Engineer: How does a small helical binder grip a surface where greasy side chains lie among charged and hydroxyl-bearing ones? The target is a homing endonuclease LAGLIDADG domain-containing protein from Borreliaceae, possibly one domain of it.

Target sequence: MLSINGVRLYSLKEFQNILEDSYNLSISKNTISKKSKILKCAIRVDNRPYLLEDFCTYFLMDFRRPKPITNSIKETIQLRIEQAKKIMNRKSTKHEIQIVSKPIGHIL

Starting 77-residue minibinder: SKKEAEDRLFSLLQRALAAMRIALKEPEDAKRTMEIVHDLVHEIMRIAGKKGLMSRRILDLHEEIQEVFAEYLRANQ

Predicted complex (target, then binder):
Amino acid sequence: MLSINGVRLYSLKEFQNILEDSYNLSISKNTISKKSKILKCAIRVDNRPYLLEDFCTYFLMDFRRPKPITNSIKETIQLRIEQAKKIMNRKSTKHEIQIVSKPIGHIL
Amino acid sequence: SKKEAEDRLFSLLQRALAAMRIALKEPEDAKRTMEIVHDLVHEIMRIAGKKGLMSRRILDLHEEIQEVFAEYLRANQ
């Protein structure tokens, strides 16, 4: 796992493990690679592909629904990649306020 | 029951979608609300995945939520 300005990036193998462990979707690393190219959802760092963790749900939408991924969802992926890249490329400052999402899942 | 758990997750996603749509109309607090609610949606989807509750309607509702979130992201580029 890479962390760049708080943005966590997972290798294809790590993403495979998350899909299996957290989402009960067992697919090969080669399948993940092929689907990531179709979805255009990889972020390249040092010419290696990485994926954001919450992109697992786009793979679930693709593999567990009877309809194909829409162009609207492909656009959503691109907008989220651009947001992540802006954060990754942000120049550091002496003062940085990090708003930590409260762990609402602890209540559930 | 599994059906009751899925019904609860679906209801939470519907409420999240409604909150996100309201936040788009109220730009002063839109950023905080959108980000908090989207993080909650991610945790709901994680729970659904782990418990085997990822039904067709859950995935379809999640798609609609992602479209609303994309609208927010476009407005905040």
């Amino acid at each position: 796992m890479l962390s760049i300005n708080g943005v966590r990036l997972y290798s294809l193998k790590e993403f495979q493990n998350i899909l299996e462990d957290s989402y009960n979707l067992s697919i090969s690393k080669n399948t993940i690679s092929k689907k990531s190219k179709i979805l255009k959802c990889a972020i390249r760092v040092d010419n290696r592909p990485y994926l954001l963790e919450d992109f697992c749900t786009y793979f679930l939408m693709d593999f567990r629904r009877p309809k194909p991924i829409t162009n609207s969802i492909k656009e959503t992926i691109q907008l989220r990649i651009e947001q992540a890249k802006k954060i990754m490329n942000r120049k550091s400052t002496k003062h940085e306020i990090q708003i930590v999402s409260k762990p609402i899942g602890h209540i559930l | 029951s599994k059906k009751e758990a899925e019904d609860r997750l679906f209801s939470l996603l519907q409420r999240a979608l409604a909150a996100m749509r309201i936040a788009l109309k109220e730009p002063e607090d839109a950023k905080r609300t959108m980000e908090i609610v989207h993080d909650l949606v991610h945790e709901i989807m994680r729970i659904a995945g782990k418990k085997g509750l990822m039904s067709r309607r859950i995935l379809d509702l999640h798609e609609e939520i992602q479209e609303v979130f994309a609208e927010y992201l476009r407005a905040n580029q």

Analyst: It must bury the greasy groups without stranding the polar ones. All structures and binding effects here are computed predictions, not experimental measurements.

Engineer: What does R56D/L59Y/H62F do in the binder's third helix?

Analyst: It is predicted to strengthen binding greatly and is carried forward. H62 touched only target T57, whereas F62 also reaches Y58, M61 and I73, a largely nonpolar patch that plausibly suits phenylalanine. Y59 adds a hydrogen bond to the target's R64 backbone, while D56 leaves target P66. The pose shifts too, so no single mutation gets the credit.

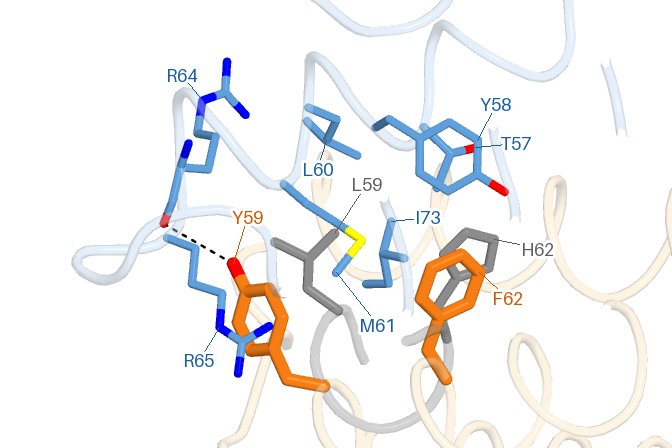
L59Y/H62F near target T57, Y58, M61 and R64, with old side chains gray, new ones orange and target residues blue. Here and below, any dashes link polar atoms that lie close in one sampled model; the text counts only contacts that most of the models share.

Engineer: And adding Q66Y/E67V/Q77A?

Analyst: That variant is expected to be a weaker binder. Y66 keeps a hydrogen bond to target Y58 but loses contact with I73 and the backbone hydrogen bond to T76. Valine cannot replace E67's hydrogen bond to target S72, and the binder's terminal residue remains marginal. The lost polar bonds may matter.

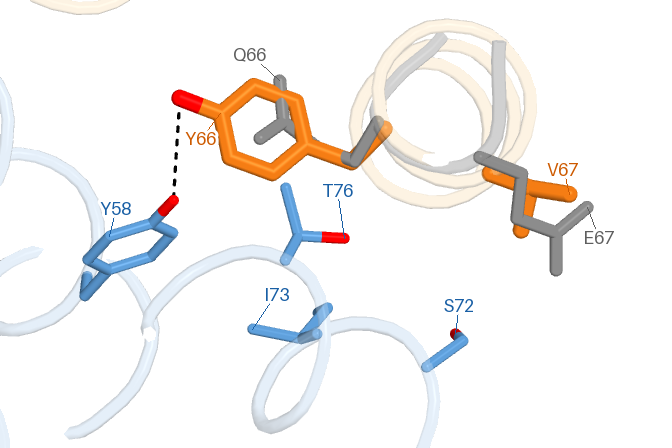
Q66Y/E67V beside target Y58, S72, I73 and T76.

Engineer: What about E63D alone?

Analyst: It is predicted to strengthen binding, giving the best design so far. The shorter acid on helix 3 trades a hydrogen bond to target T70 and contact with I73 for a salt bridge to R65. Aspartate probably positions the same charge better.

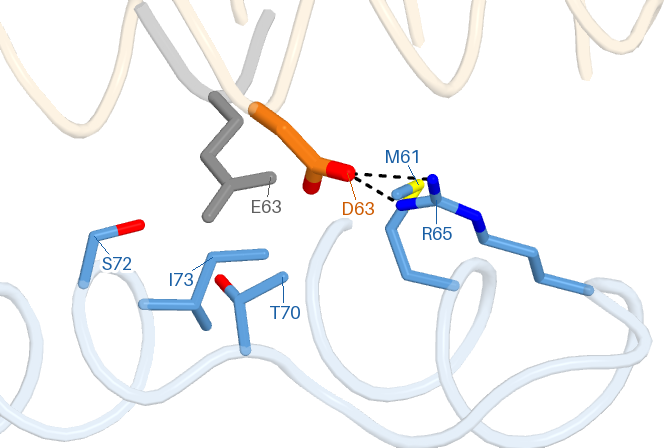
E63D among target R65, T70 and I73.

Engineer: With D63 in place, how does K50P/L73F fare?

Analyst: Expect a much weaker binder, with a shifted pose. P50 loses lysine's hydrogen bond to the target's D21 backbone, and proline may distort the binder's second helix. F73 touches target L79 but, unlike leucine, misses R80.

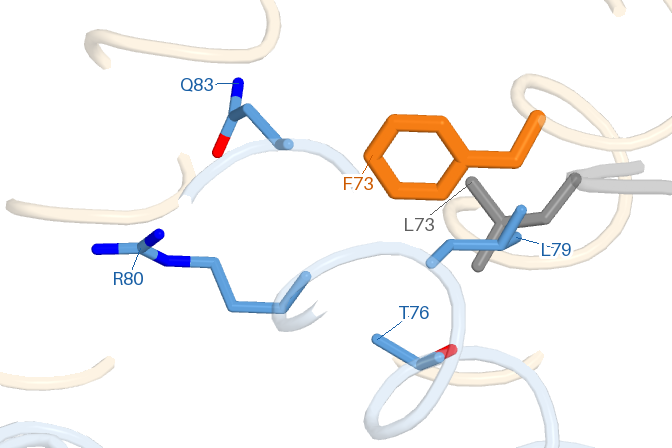
L73F near target L79 and R80.

Engineer: What happens with R46W/Q66T/A70W?

Analyst: These mutations are predicted to weaken binding sharply, and no reliable pose emerges. Previously, binder R46 lay against target S22 and Y23, Q66 hydrogen-bonded to target Y58, and A70 skimmed target E75, T76 and L79. Tryptophan might crowd that last spot, though this is conjecture.

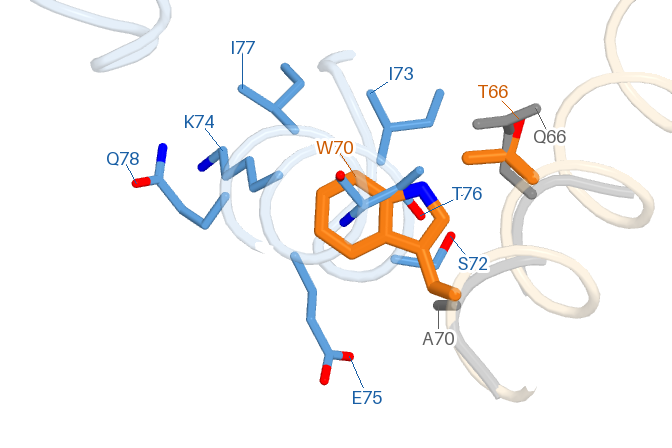
A70W/Q66T laid onto the earlier design's pose, near target I73, E75 and T76.

Engineer: And M54I/R74M?

Analyst: The pair is predicted to weaken binding. Binder loop residue 54 contacts target L60 either way. On helix 3, M74 still meets target L79 but cannot form arginine's salt bridge with E75, the likelier cost.

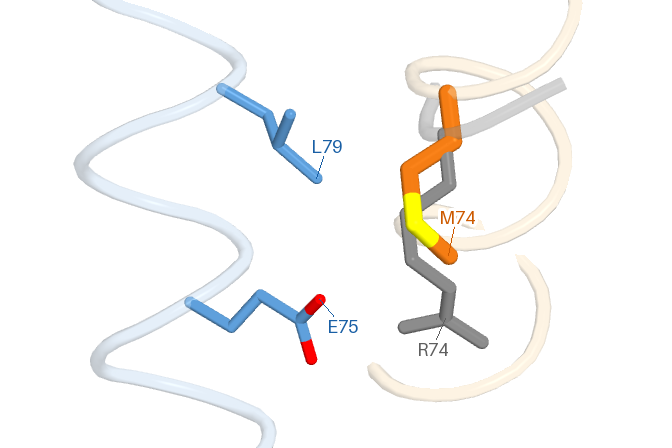
R74M beside target E75 and L79.

Engineer: What comes of M45Q/Y59R/D60M?

Analyst: A far weaker binder is expected, and its placement is uncertain. Binder M45 rested on target T57, Y59 on target M61, R64 and R65, and D60 paired with that R65. Removing an acid and adding a positive charge beside two target arginines could be repulsive.

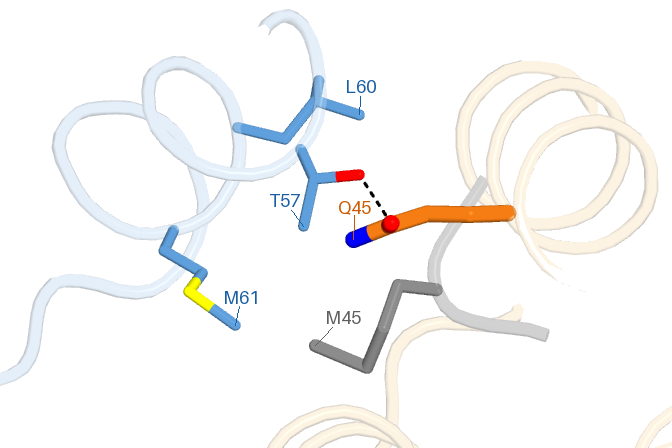
M45Q near target T57, L60 and M61.

Engineer: How about F62Y/F69W?

Analyst: This is predicted to weaken binding considerably. Y62 keeps phenylalanine's neighbors, but W69 only grazes target T76, where F69 rested, and binder H42 loses target T57 and Y58. Either the added hydroxyl or the larger ring could disturb the fit.

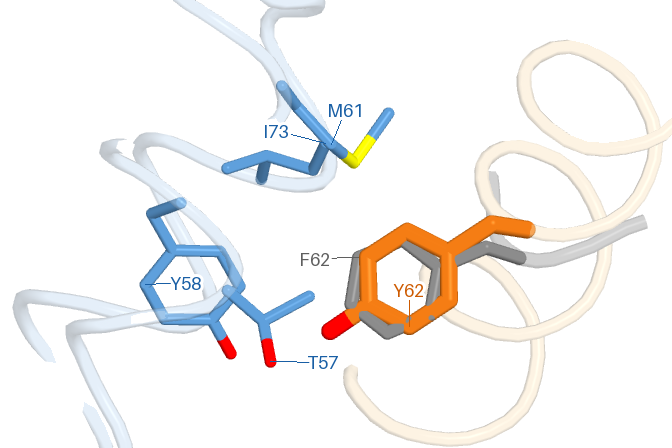
F62Y among target T57, Y58, M61 and I73.

Engineer: And D60E/D63E/Q66F?

Analyst: That too is expected to be a much weaker binder. E60 loses the salt bridge to target R65, although E63 retains its own. F66 cannot hydrogen-bond to target Y58 as glutamine did. Polar geometry seems to matter even when charge is conserved.

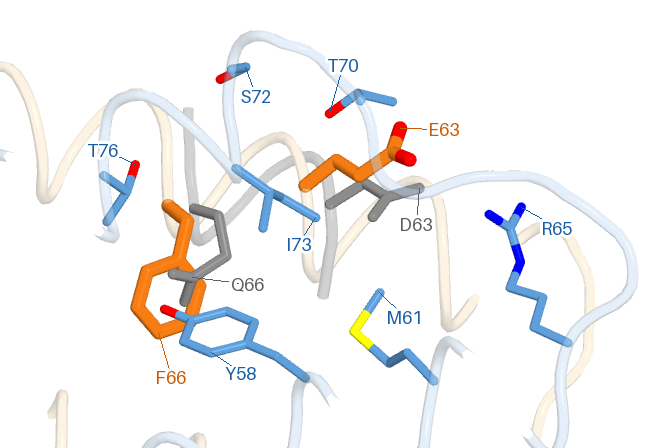
D63E/Q66F near target Y58, R65, I73 and T76.

Engineer: What does R46I/F62I/Q66T give?

Analyst: It is predicted to weaken binding severely, leaving no dependable pose. The old side chains reached target S22, Y23 and the patch around Y58. All three replacements are shorter and beta-branched, which may compromise both reach and helix stability.

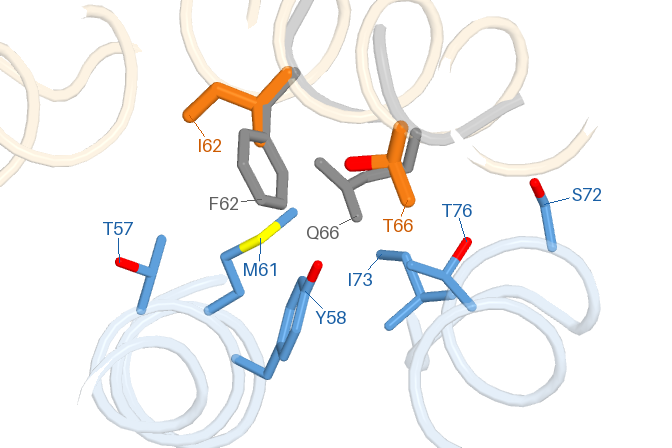
Q66T/F62I with target T57, Y58, M61 and T76.

Engineer: What about D63E/L73N?

Analyst: The expectation is a weaker binder. Here E63 only brushes target R65, without aspartate's salt bridge. Polar N73 keeps target L79 but loses R80, and binder Y59 loses its bond to the target's R64 backbone. Either mutation could contribute.

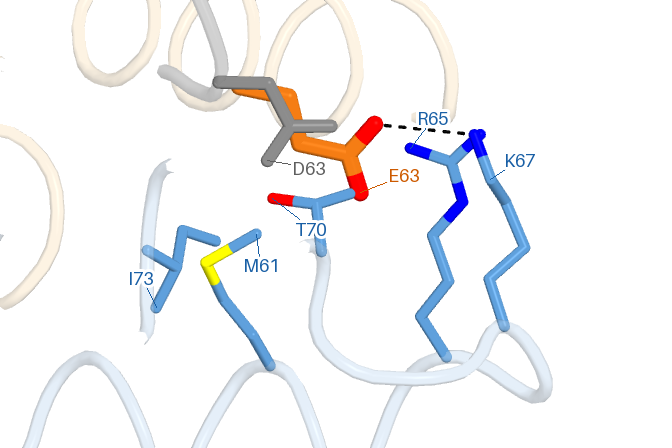
D63E near target R65, T70 and I73.

Engineer: And F62M by itself?

Analyst: Predicted binding is essentially unchanged, so F62 stays. Methionine retains only target M61 from the ring's patch. The contacts don't explain why that loss is tolerated.

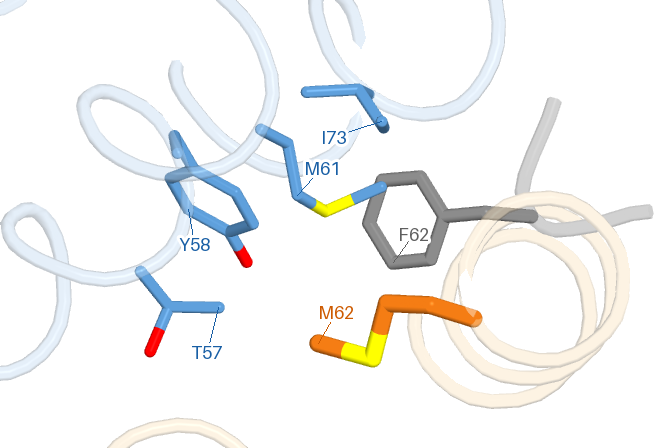
F62M among target T57, Y58, M61 and I73.

Engineer: How does R46Y/Q77Y compare with the best design so far?

Analyst: It is predicted to weaken binding markedly. Y46 adds target G105 to S22 and Y23, and terminal Y77 gains target Q83 and a backbone hydrogen bond with K86. However, binder Y59, F62 and F69 each lose an interaction, suggesting that gains at the edges unsettle the center.

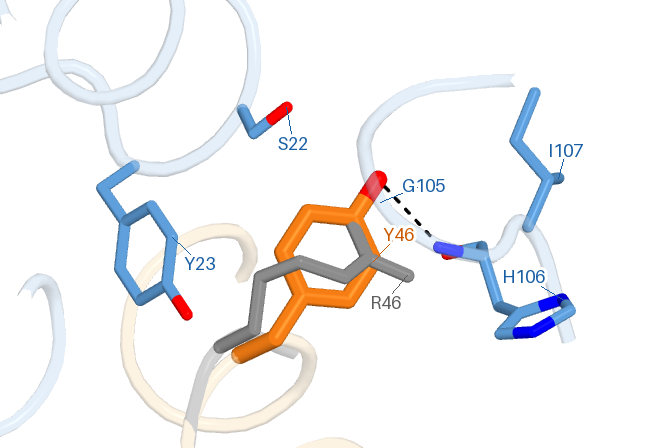
R46Y beside target S22, Y23 and G105.

Engineer: What about F62T?

Analyst: This variant is expected to be a far weaker binder. Like methionine, threonine keeps only target M61, so losing the ring cannot be the whole explanation. The site probably needs a sizable nonpolar side chain, and threonine is small and polar.

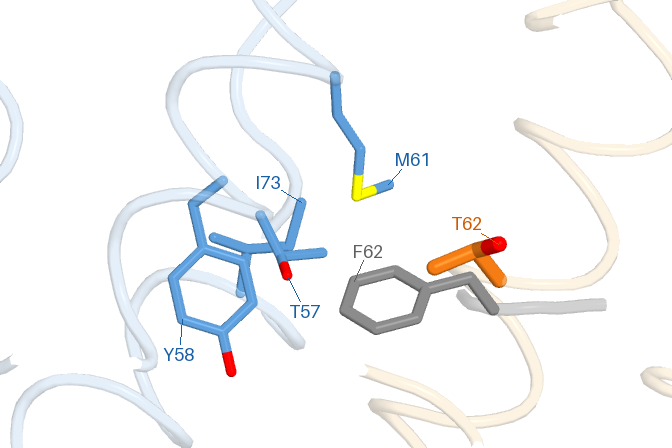
F62T among target T57, Y58, M61 and I73.

Engineer: And R46I/D60E/F62M?

Analyst: Together they are predicted to weaken binding greatly. I46 loses target S22, E60 disengages from target R65, and M62 again touches only target M61. Since F62M alone is neutral, suspicion falls on the other mutations or the combination.

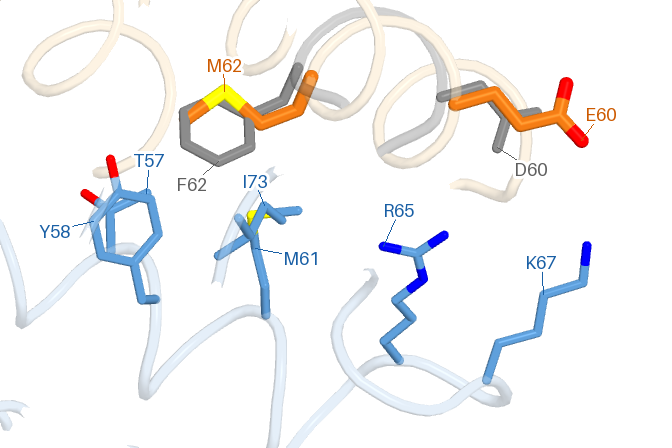
F62M/D60E near target Y58, M61 and R65.

Engineer: What does G49N/F69L do?

Analyst: It is expected to be a stronger binder and becomes the best design so far. On helix 2, glycine offered only a backbone hydrogen bond to target R64. Asparagine hydrogen-bonds to target R64 and the Y23 backbone while resting against L60. Binder L69 keeps contact with target T76. The new amide plausibly helps, but its effect is not isolated.

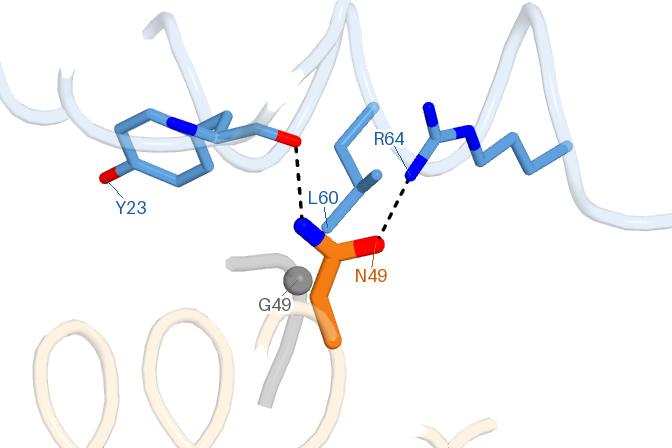
G49N among target Y23, L60 and R64.

Engineer: From there, what about Y59Q?

Analyst: The mutation is predicted to weaken binding. Glutamine still contacts target M61 and R65, but binder D60 loses its salt bridge to that arginine. The tyrosine ring may help hold target R65 in position.

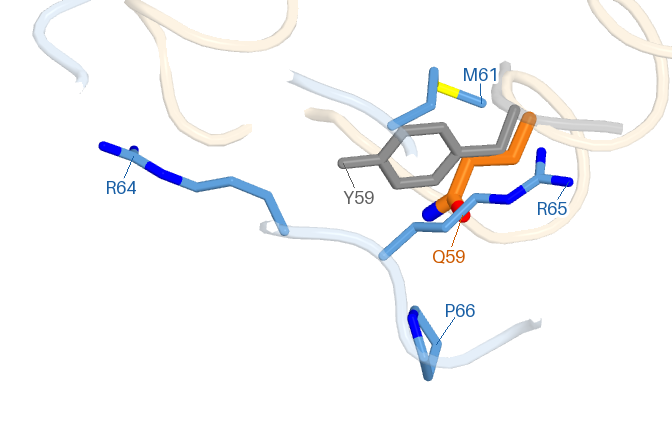
Y59Q beside target M61 and R65.

Engineer: And V41A/E64K/Q77V?

Analyst: This set is predicted to strengthen binding and is kept. Terminal V77 lies against target E82 and Q83, whereas glutamine touched L79, and binder M45 gains target M61. Binder positions 41 and 64 make no lasting target contact before or after, so any contribution from them is presumably indirect.

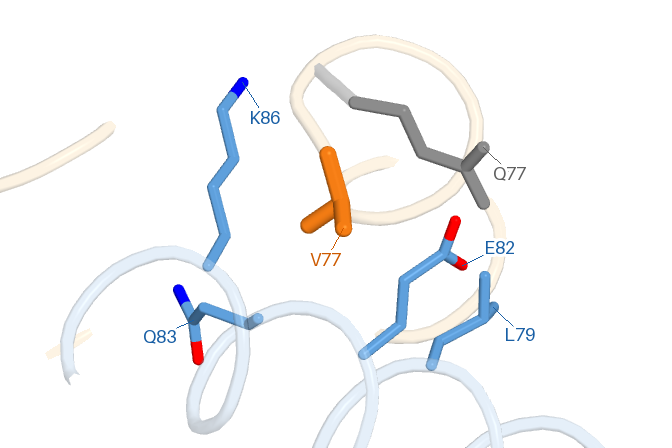
Q77V near target L79, E82 and Q83.

Engineer: Which design is best overall?

Analyst: That last variant, carrying V41A/G49N/R56D/L59Y/H62F/E63D/E64K/F69L/Q77V. It is expected to be a far stronger binder than the start, with a confidently modelled interface.

Final sequence: SKKEAEDRLFSLLQRALAAMRIALKEPEDAKRTMEIVHDLAHEIMRIANKKGLMSDRIYDLFDKIQEVLAEYLRANV

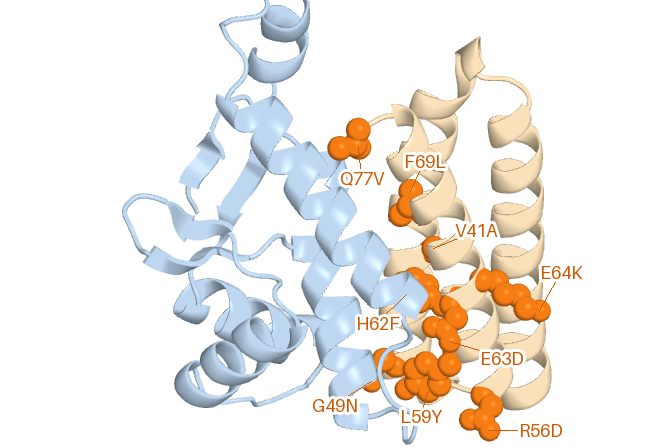
The final complex, with the target pale blue, the binder pale orange and side chains that differ from the start as orange spheres.

Engineer: So what does this target want from a binder?

Analyst: The predictions favor a nonpolar center flanked by well-placed polar groups. On binder helix 3, that means phenylalanine or methionine at 62 against target M61, tyrosine at 59, and aspartates at 60 and 63 for target R65. Binder Q66 bonds to target Y58, leucines at 69 and 73 cover target T76, L79 and R80, and binder R74 pairs with target E75.

On helix 2, binder H38, H42 and M45 meet the target's D54 to M61 stretch, while binder R46 and N49 engage the region around target Y23. Only binder positions 59, 62 and 63 are varied alone, so other preferences are less certain.

The predictions disfavor threonine at 62, glutamine at 59 and the longer acid at 63. More tentatively, they argue against lengthening the acid at 60, removing the amide at 66 or the charge at 74, and adding bulky aromatics around the edges.